# Designing a minibinder against a Pseudomonas oxidoreductase

The target is an NAD(P)H-dependent oxidoreductase from Pseudomonas.

Target sequence: MILCFPIYWYSVPAILKGWIDRVFVSGMFYGGRRIFELGGMQGKRALVCATVGGREKMFSNDGIHGDLRELLRPLLKGTLGYTGFDVLDPFFVYHVPYIDDASRKEILDQWRDVLSNIKQRQMLKMPVTGDYDQNFENCIAEKYQ

Starting minibinder sequence: MTITLDDGFGIDHHLHIHIAKNGDDDVLVVNVSASRDDGDDDDLPPLLQISVDEDGELEPYWSRN

Computed backbone of the complex, before any changes:
């Protein structure tokens, strides 16, 4: 699944959120303990392509907005990861209202390259249910001790 | 499939949903776009999207310019 949208208020546009709320139903997408790697979309990939008006450095850890992947964590982890997708590293495009035609062409070529190599694209790390206790309250995996 | 939400301020918001090919795989593509009711979209920011070409393959494009 590929989602393409402009970021509104550190989030998805309202029309996309409405579609997610209506389509990502319990049973098919998740249920009970069937979350994250056990979710209904396990074995399927999700790729987010998102655009912002601000410069890339404004979305750095030291920038005024902070890290863009963290801002989208409700979508990337809380929605796509939670329902079992392999969440591919998002494709972000910055400063969109102000980029020139040469930069637009270059970005389009980069996006084509991502789409052609989608199976090799790095995945975001998600919680693994087996690393947690039966109530999902504490991480019990050795690597966190 | 297209879902449209009129914002009441002369802008329509669209959700375009396609199934397209990416090599041997079928891919569900969901794009968000916007347009003005009068068709004068020059002041709306460009959107990076995916369409489907005549062969059913993914075609990335800029929605404006």
């Amino acid at each position: 699944m590929i989602l393409c949208f402009p970021i509104y208020w550190y989030s998805v546009p309202a029309i996309l959120k409405g579609w997610i709320d209506r389509v990502f139903v319990s049973g098919m997408f998740y249920g009970g303990r069937r979350i994250f790697e056990l979710g209904g979309m396990q074995g399927k990939r999700a790729l987010v392509c998102a655009t912002v008006g601000g410069r890339e450095k404004m979305f750095s850890n030291d920038g005024i907005h902070g890290d863009l992947r963290e801002l989208l964590r409700p979508l990337l982890k809380g929605t796509l990861g939670y329902t079992g997708f392999d969440v591919l590293d998002p494709f972000f495009v910055y400063h969109v209202p102000y980029i020139d035609d040469a930069s637009r062409k270059e970005i389009l070529d980069q996006w084509r390259d991502v789409l052609s190599n989608i199976k090799q694209r790095q995945m975001l790390k998600m919680p693994v249910t087996g690393d947690y206790d039966q109530n999902f309250e504490n991480c019990i995996a050795e690597k966190y001790q | 499939m297209t879902i449209t939400l009129d914002d009441g301020f002369g802008i329509d918001h669209h959700l375009h949903i396609h199934i397209a090919k990416n090599g041997d795989d079928d891919v569900l593509v969901v794009n968000v776009s916007a347009s003005r009711d009068d068709g004068d979209d020059d002041d709306l920011p460009p959107l990076l999207q995916i369409s489907v070409d005549e062969d059913g393959e993914l075609e990335p494009y800029w929605s404006r310019n």

All structures and binding outcomes here come from computation rather than measurement.

## The paired strands and their neighbors

Would one expect weaker binding after mutating the binder's valine 27 to lysine, proline 46 to isoleucine, leucine 48 to histidine and tyrosine 61 to serine? Val27 rests on target Ile2, Pro46 on target Val96 and Arg104, and Leu48 on target Cys49, Phe91 and Trp111, while Tyr61 grazes target Leu108.

Yes, far weaker binding is expected, so the start remains the parent sequence. No reliable bound structure emerges. Putting polar side chains at hydrophobic contacts may be responsible, though no single mutation can be blamed.

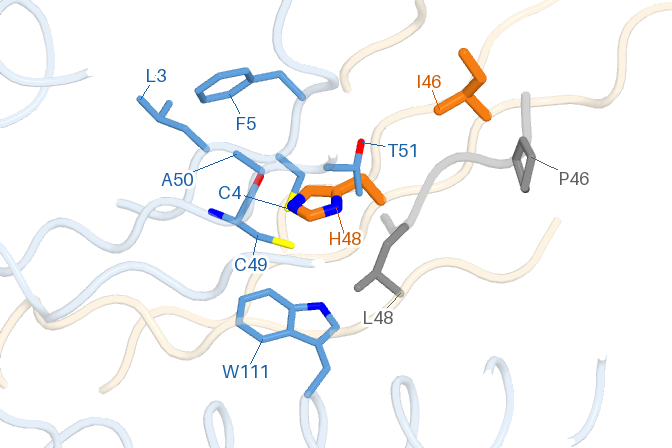
Leucine 48 to histidine and proline 46 to isoleucine, overlaid on the parent's pose near target Cys49 and Trp111, with old side chains gray, new ones orange and target residues blue. In every panel, a dashed line is a polar contact in that particular model; some don't hold up in repeat predictions, and the text doesn't count them.

Is changing leucine 28 to aspartate and asparagine 65 to histidine likely to harm binding? Leu28 lies against target Met1 and Trp19 and pairs its backbone with target Ile2. Asn65 only brushes target Arg104.

Yes, harm is predicted. His65 hydrogen-bonds to target Arg104, but Asp28 has no lasting contact, and binder Val32 now pairs with target Ile2. A charge on this hydrophobic face probably makes the binder's third strand slip.

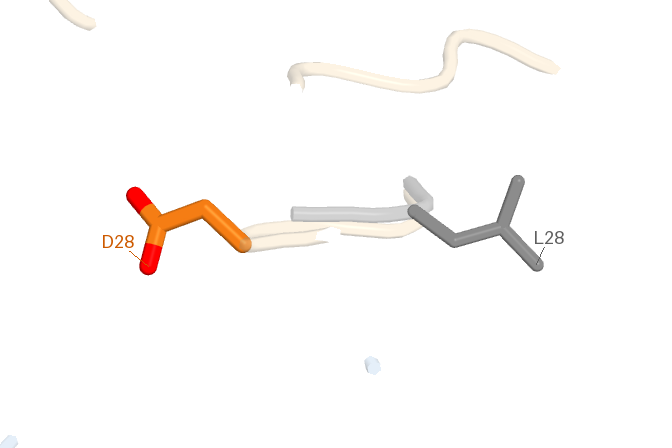
Leucine 28 to aspartate, with the old binder overlaid on the new pose and no target residue close enough to draw.

Is binding better after changing glutamine 49 to leucine, in the fourth strand? Gln49 just reaches target Cys4 and Trp111.

Better, yes, by prediction, and this design becomes the parent sequence. Leu49 touches the same residues just as lightly, so the contacts do not explain the gain.

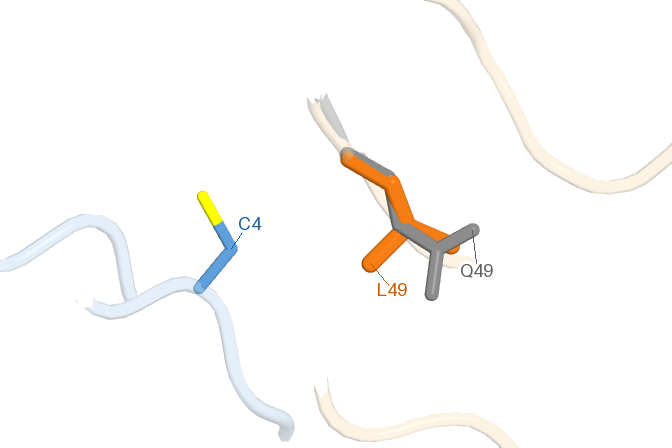
Glutamine 49 to leucine, beside target Cys4.

Is it harmful or helpful to change aspartate 25 to glutamate, valine 27 to proline, valine 30 to lysine and isoleucine 50 to alanine? Asp25 forms a salt bridge with target Lys119, and Val27 meets target Ile2. Val30 pairs with the backbone of target Ile2 and Cys4 and touches target Leu3 and Trp19. Ile50 sits among target Ile2, Cys4, Trp111 and Leu115.

Very harmful, the prediction says, and the binder cannot be placed with confidence. Proline may disrupt the strand, lysine may bury a charge and alanine may leave a cavity, but their effects cannot be separated.

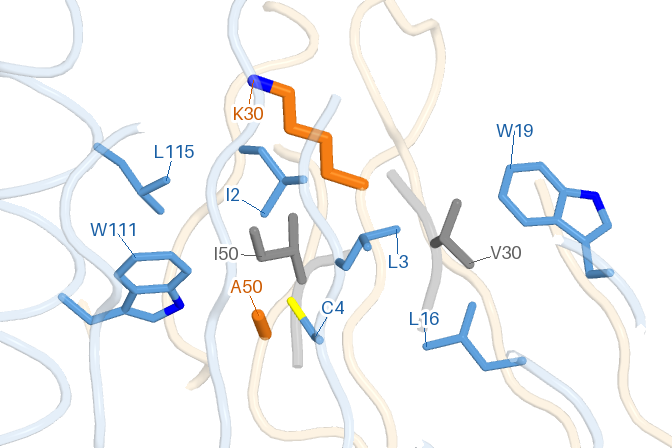
Isoleucine 50 to alanine and valine 30 to lysine, overlaid on the parent's pose near target Ile2, Cys4, Trp19 and Trp111.

## The flanking helices and the sheet between them

Does changing tryptophan 62 to glutamine weaken or strengthen the binder's grip? From the fifth strand, Trp62 nestles against target Ile99, Arg104, Ile107 and Leu108 and hydrogen-bonds to that arginine's backbone.

It greatly weakens the predicted grip. Gln62 hydrogen-bonds to target Arg104 and still touches it and Leu108, but loses the isoleucines. The large ring's hydrophobic packing appears to be something a hydrogen bond cannot replace.

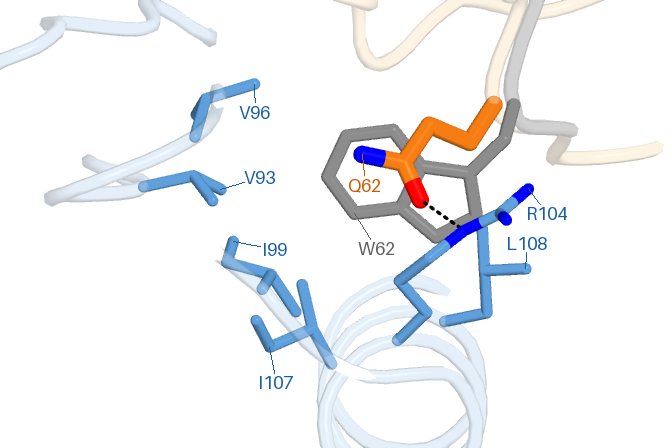
Tryptophan 62 to glutamine, among target Ile99, Arg104, Ile107 and Leu108.

Does changing leucine 15 to histidine make a better binder? Leu15, in the second strand, covers target Ile15, Leu16 and Trp19.

No, a worse one is predicted. His15 instead packs against target Tyr8 and hydrogen-bonds to it, while binder Asp25 loses its salt bridge. The polar ring probably suits the hydrophobic helix poorly, shifting the binder.

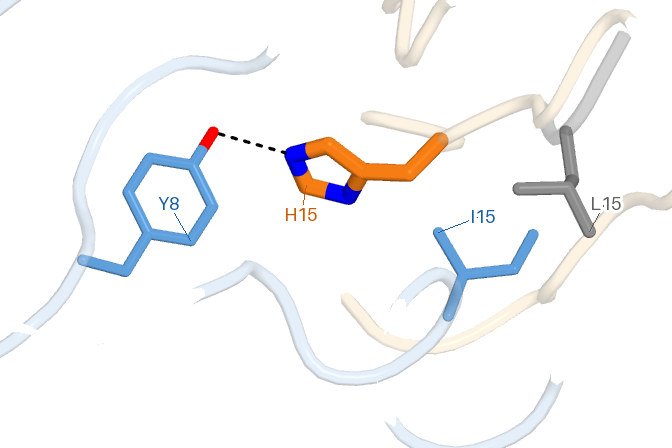
Leucine 15 to histidine near target Tyr8 and Ile15, with the old binder overlaid on the new pose.

Would one anticipate poorer binding from changing leucine 58 to threonine and proline 60 to leucine? Both original residues touch target Leu115, and Pro60 also meets target Leu108, Trp111 and Arg112.

Yes, much poorer binding is anticipated. Thr58 makes no stable contact, and Leu60 keeps only target Trp111. Compact proline may fit this helix better, although losing Leu58 could also matter.

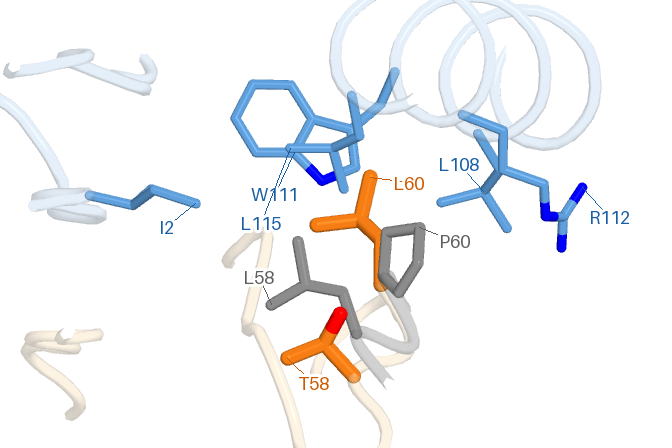
Proline 60 to leucine and leucine 58 to threonine, near target Leu108, Trp111, Arg112 and Leu115.

Is changing valine 30 to tryptophan likely to hurt? Val30 sits in the paired third strand, facing target Leu3 and Trp19.

Yes, it is predicted to hurt. Trp30 keeps those contacts and the backbone pairing and adds target Met1. However, binder Leu28 loses that methionine and binder Leu15 loses target Leu16, suggesting that the ring crowds its neighbors.

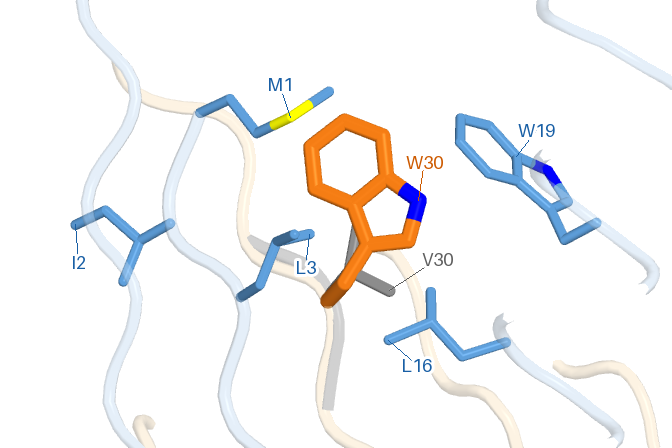
Valine 30 to tryptophan, near target Met1, Leu3, Leu16 and Trp19.

## Around the fourth strand and its loop

Is binding better after changing leucine 49 to isoleucine, or not? Leu49 only skims target Cys4 and Trp111.

It is computed to be worse. Ile49 has no persistent contact, binder Ile3 leaves target Ile15, and binder Glu59 loses its salt bridge to target Arg112. Since leucine beats both glutamine and isoleucine, shape may matter as well as hydrophobicity.

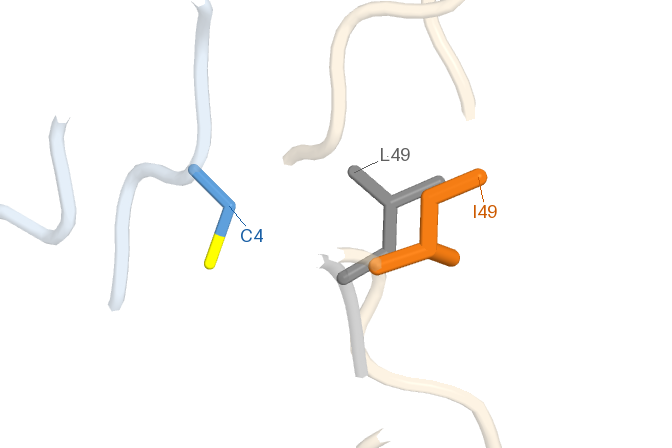
Leucine 49 to isoleucine, beside target Cys4.

Is changing asparagine 22 to aspartate and leucine 47 to valine harmful or helpful? Asn22 hydrogen-bonds to the backbone of target Leu115, and Leu47, in a loop, leans on target Pro6.

Helpful, according to the prediction, and both mutations join the parent sequence. Asp22 gives up the hydrogen bond and grazes target Leu115, Ile118 and Lys119, while Val47 touches target Phe5 and Pro6. Binder Pro45, Leu49 and Leu58 gain packing against target Pro97, Cys4 and Ile2, respectively. The binder may seat more closely, through either mutation or both.

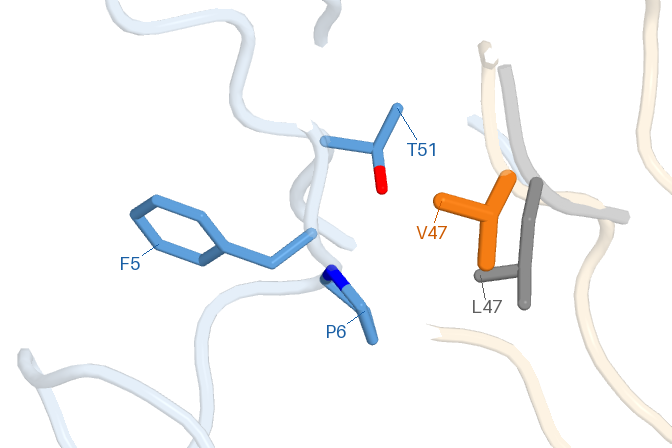
Leucine 47 to valine, near target Phe5, Pro6 and Thr51.

Does changing serine 51 to valine loosen or tighten the grip? Ser51, in the fourth strand, has no regular contact with the target.

It loosens the modelled grip considerably. Val51 makes no steady contact either, and the packing just gained by binder Pro45, Leu49 and Leu58 disappears. The effect seems indirect, perhaps acting through the binder's own shape.

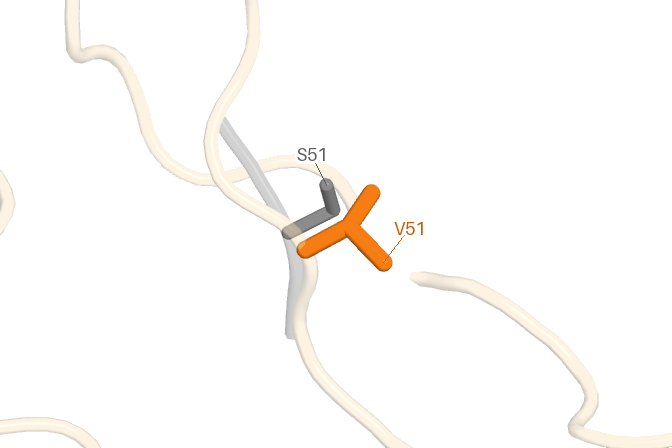
Serine 51 to valine, with no target residue close enough to draw.

Do we get a better binder by changing isoleucine 3 to phenylalanine, leucine 15 to methionine, valine 29 to isoleucine and isoleucine 50 to phenylalanine? Ile3 touches target Ile15, and Leu15 covers target Ile15, Leu16 and Trp19. Val29 brushes target Ile2, while Ile50 contacts target Ile2, Cys4, Trp111 and Leu115.

No, a far worse one is predicted. Met15 keeps leucine's contacts and Ile29 settles against target Ile2, but Phe3 scarcely reaches target Ile15, and Phe50 retains only target Cys4 and Trp111. The rings may be too bulky, though neither is tested alone.

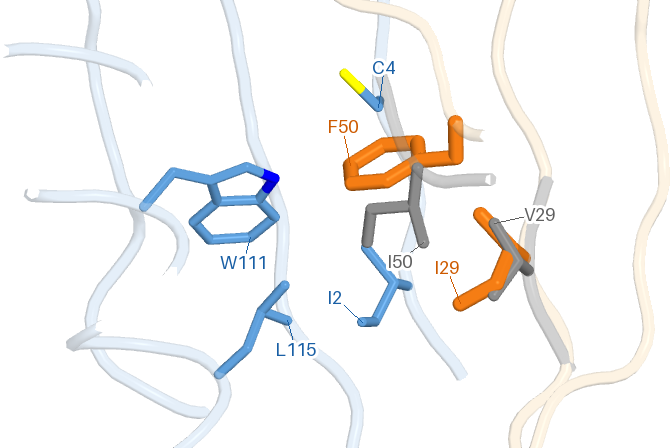
Isoleucine 50 to phenylalanine and valine 29 to isoleucine, near target Ile2, Cys4, Trp111 and Leu115.

Would one expect weaker binding after changing leucine 5 to glutamine, aspartate 12 to leucine, isoleucine 50 to valine and tyrosine 61 to lysine? Leu5 and Tyr61 graze target Ile15 and Leu108, respectively, and Asp12 has no stable contact. Ile50 still meets target Ile2, Cys4, Trp111 and Leu115.

No, better binding is expected, and this becomes the parent sequence. Gln5 lies against target Ile15, Val50 keeps its contacts except target Cys4, and binder Leu48 gains target Val93. Leu12 and Lys61 remain peripheral. Valine evidently fits, but the credit belongs to the group.

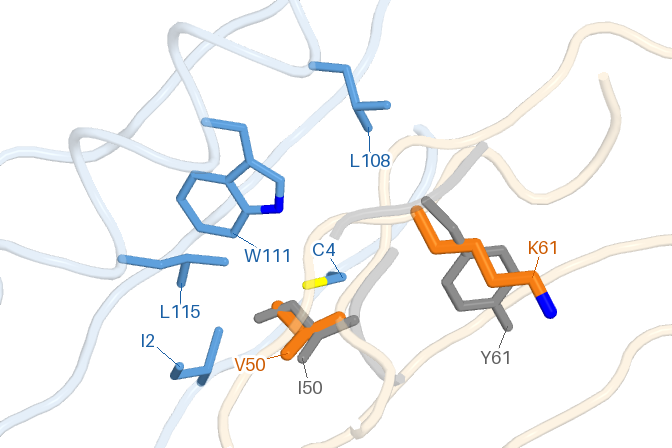
Isoleucine 50 to valine and tyrosine 61 to lysine, near target Ile2, Leu108, Trp111 and Leu115.

## Across the binder's sheet

Is harm likely from changing valine 27 to isoleucine, valine 47 to leucine, valine 50 to threonine and proline 60 to valine? Val27 touches target Ile2, and Val47 target Phe5 and Pro6. Val50 meets target Ile2, Trp111 and Leu115, and Pro60 target Leu108, Trp111, Arg112 and Leu115.

Yes, predicted binding declines. Ile27 keeps its contact, but Leu47 loses target Phe5. Thr50 touches target Cys4 and hydrogen-bonds to target Trp111, and Val60's backbone bonds to target Arg112, yet both lose target Leu115. The new bonds may not repay the lost packing.

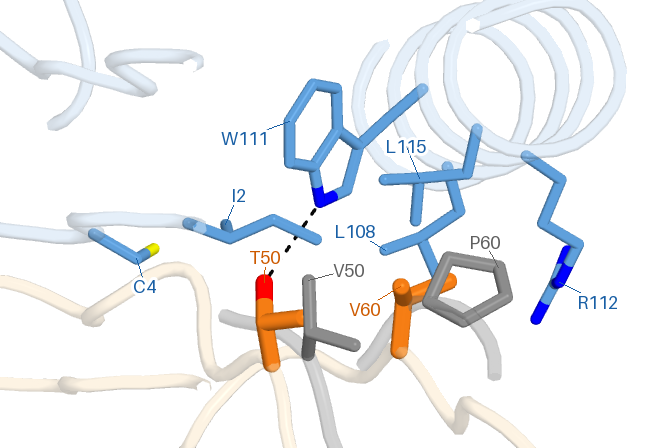
Proline 60 to valine and valine 50 to threonine, near target Cys4, Trp111, Arg112 and Leu115.

Is binding better after changing isoleucine 17 to valine, valine 32 to threonine, leucine 49 to alanine and proline 60 to serine? Ile17 touches target Trp19. Val32 pairs with target Cys4 and contacts target Phe5, Pro6, Pro13, Ile15 and Leu16. Leu49's backbone bonds to target Trp111, and Pro60 rests on that same helix.

No, it is predicted to be far worse. Val17 and Ala49 preserve their contacts. Thr32 and Ser60 add hydrogen bonds to the target backbone, but Thr32 loses target Pro6, Pro13 and Ile15, and Ser60 loses target Leu115. Again, hydroxyl groups seem poor substitutes for hydrophobic packing, though the other mutations may contribute.

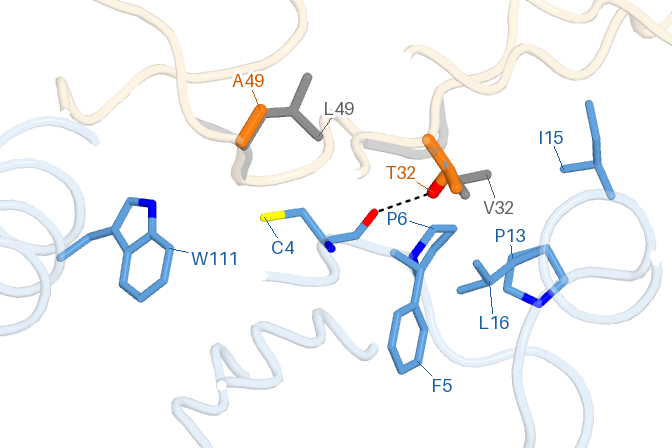
Valine 32 to threonine and leucine 49 to alanine, near target Cys4, Phe5, Leu16 and Trp111.

Is changing histidine 18 to phenylalanine and aspartate 40 to asparagine harmful or helpful? His18, in the second strand, and Asp40, in a loop, lack lasting target contacts.

Neither, apparently: predicted binding is about the same, and the parent sequence stays. The new residues also stay clear of the target, which probably explains the tolerance.

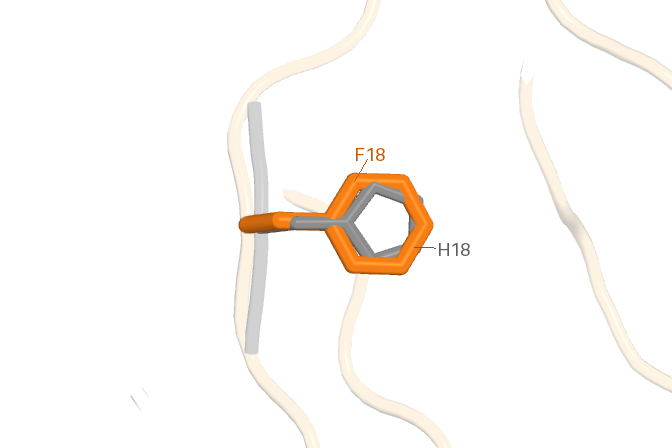
Histidine 18 to phenylalanine, with no target residue close enough to draw.

## The interface as a whole

The best design, predicted to bind far better than the start, carries Gln5, Leu12, Asp22, Val47, Leu49, Val50 and Lys61.

Final sequence: MTITQDDGFGILHHLHIHIAKDGDDDVLVVNVSASRDDGDDDDLPPVLLVSVDEDGELEPKWSRN

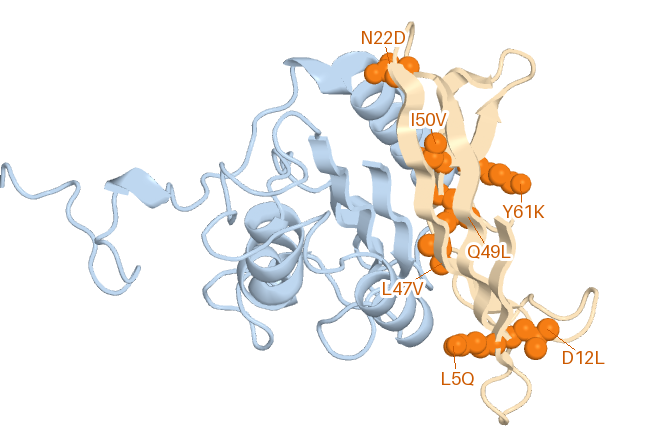
The final complex, with the target pale blue, the binder pale orange and side chains that differ from the start as orange spheres.

The predictions favor a binder strand that pairs with target Ile2 and Cys4 while presenting hydrophobic Leu28 and compact Val30 and Val32. On one side, aliphatic binder Leu15 and Ile17 cover the target helix bearing Trp19. On the other, the target helix bearing Trp111 favors hydrophobic binder Leu48, valine or isoleucine at position 50, compact Pro60 and the large ring of Trp62. Binder Leu49 and Ser51 are worth keeping despite little direct packing.

The predictions disfavor charged or polar replacements at the core hydrophobic contacts, even when they add hydrogen bonds. They also disfavor a bulky ring at binder position 30 and possibly at 50, where the evidence comes only from combined mutations.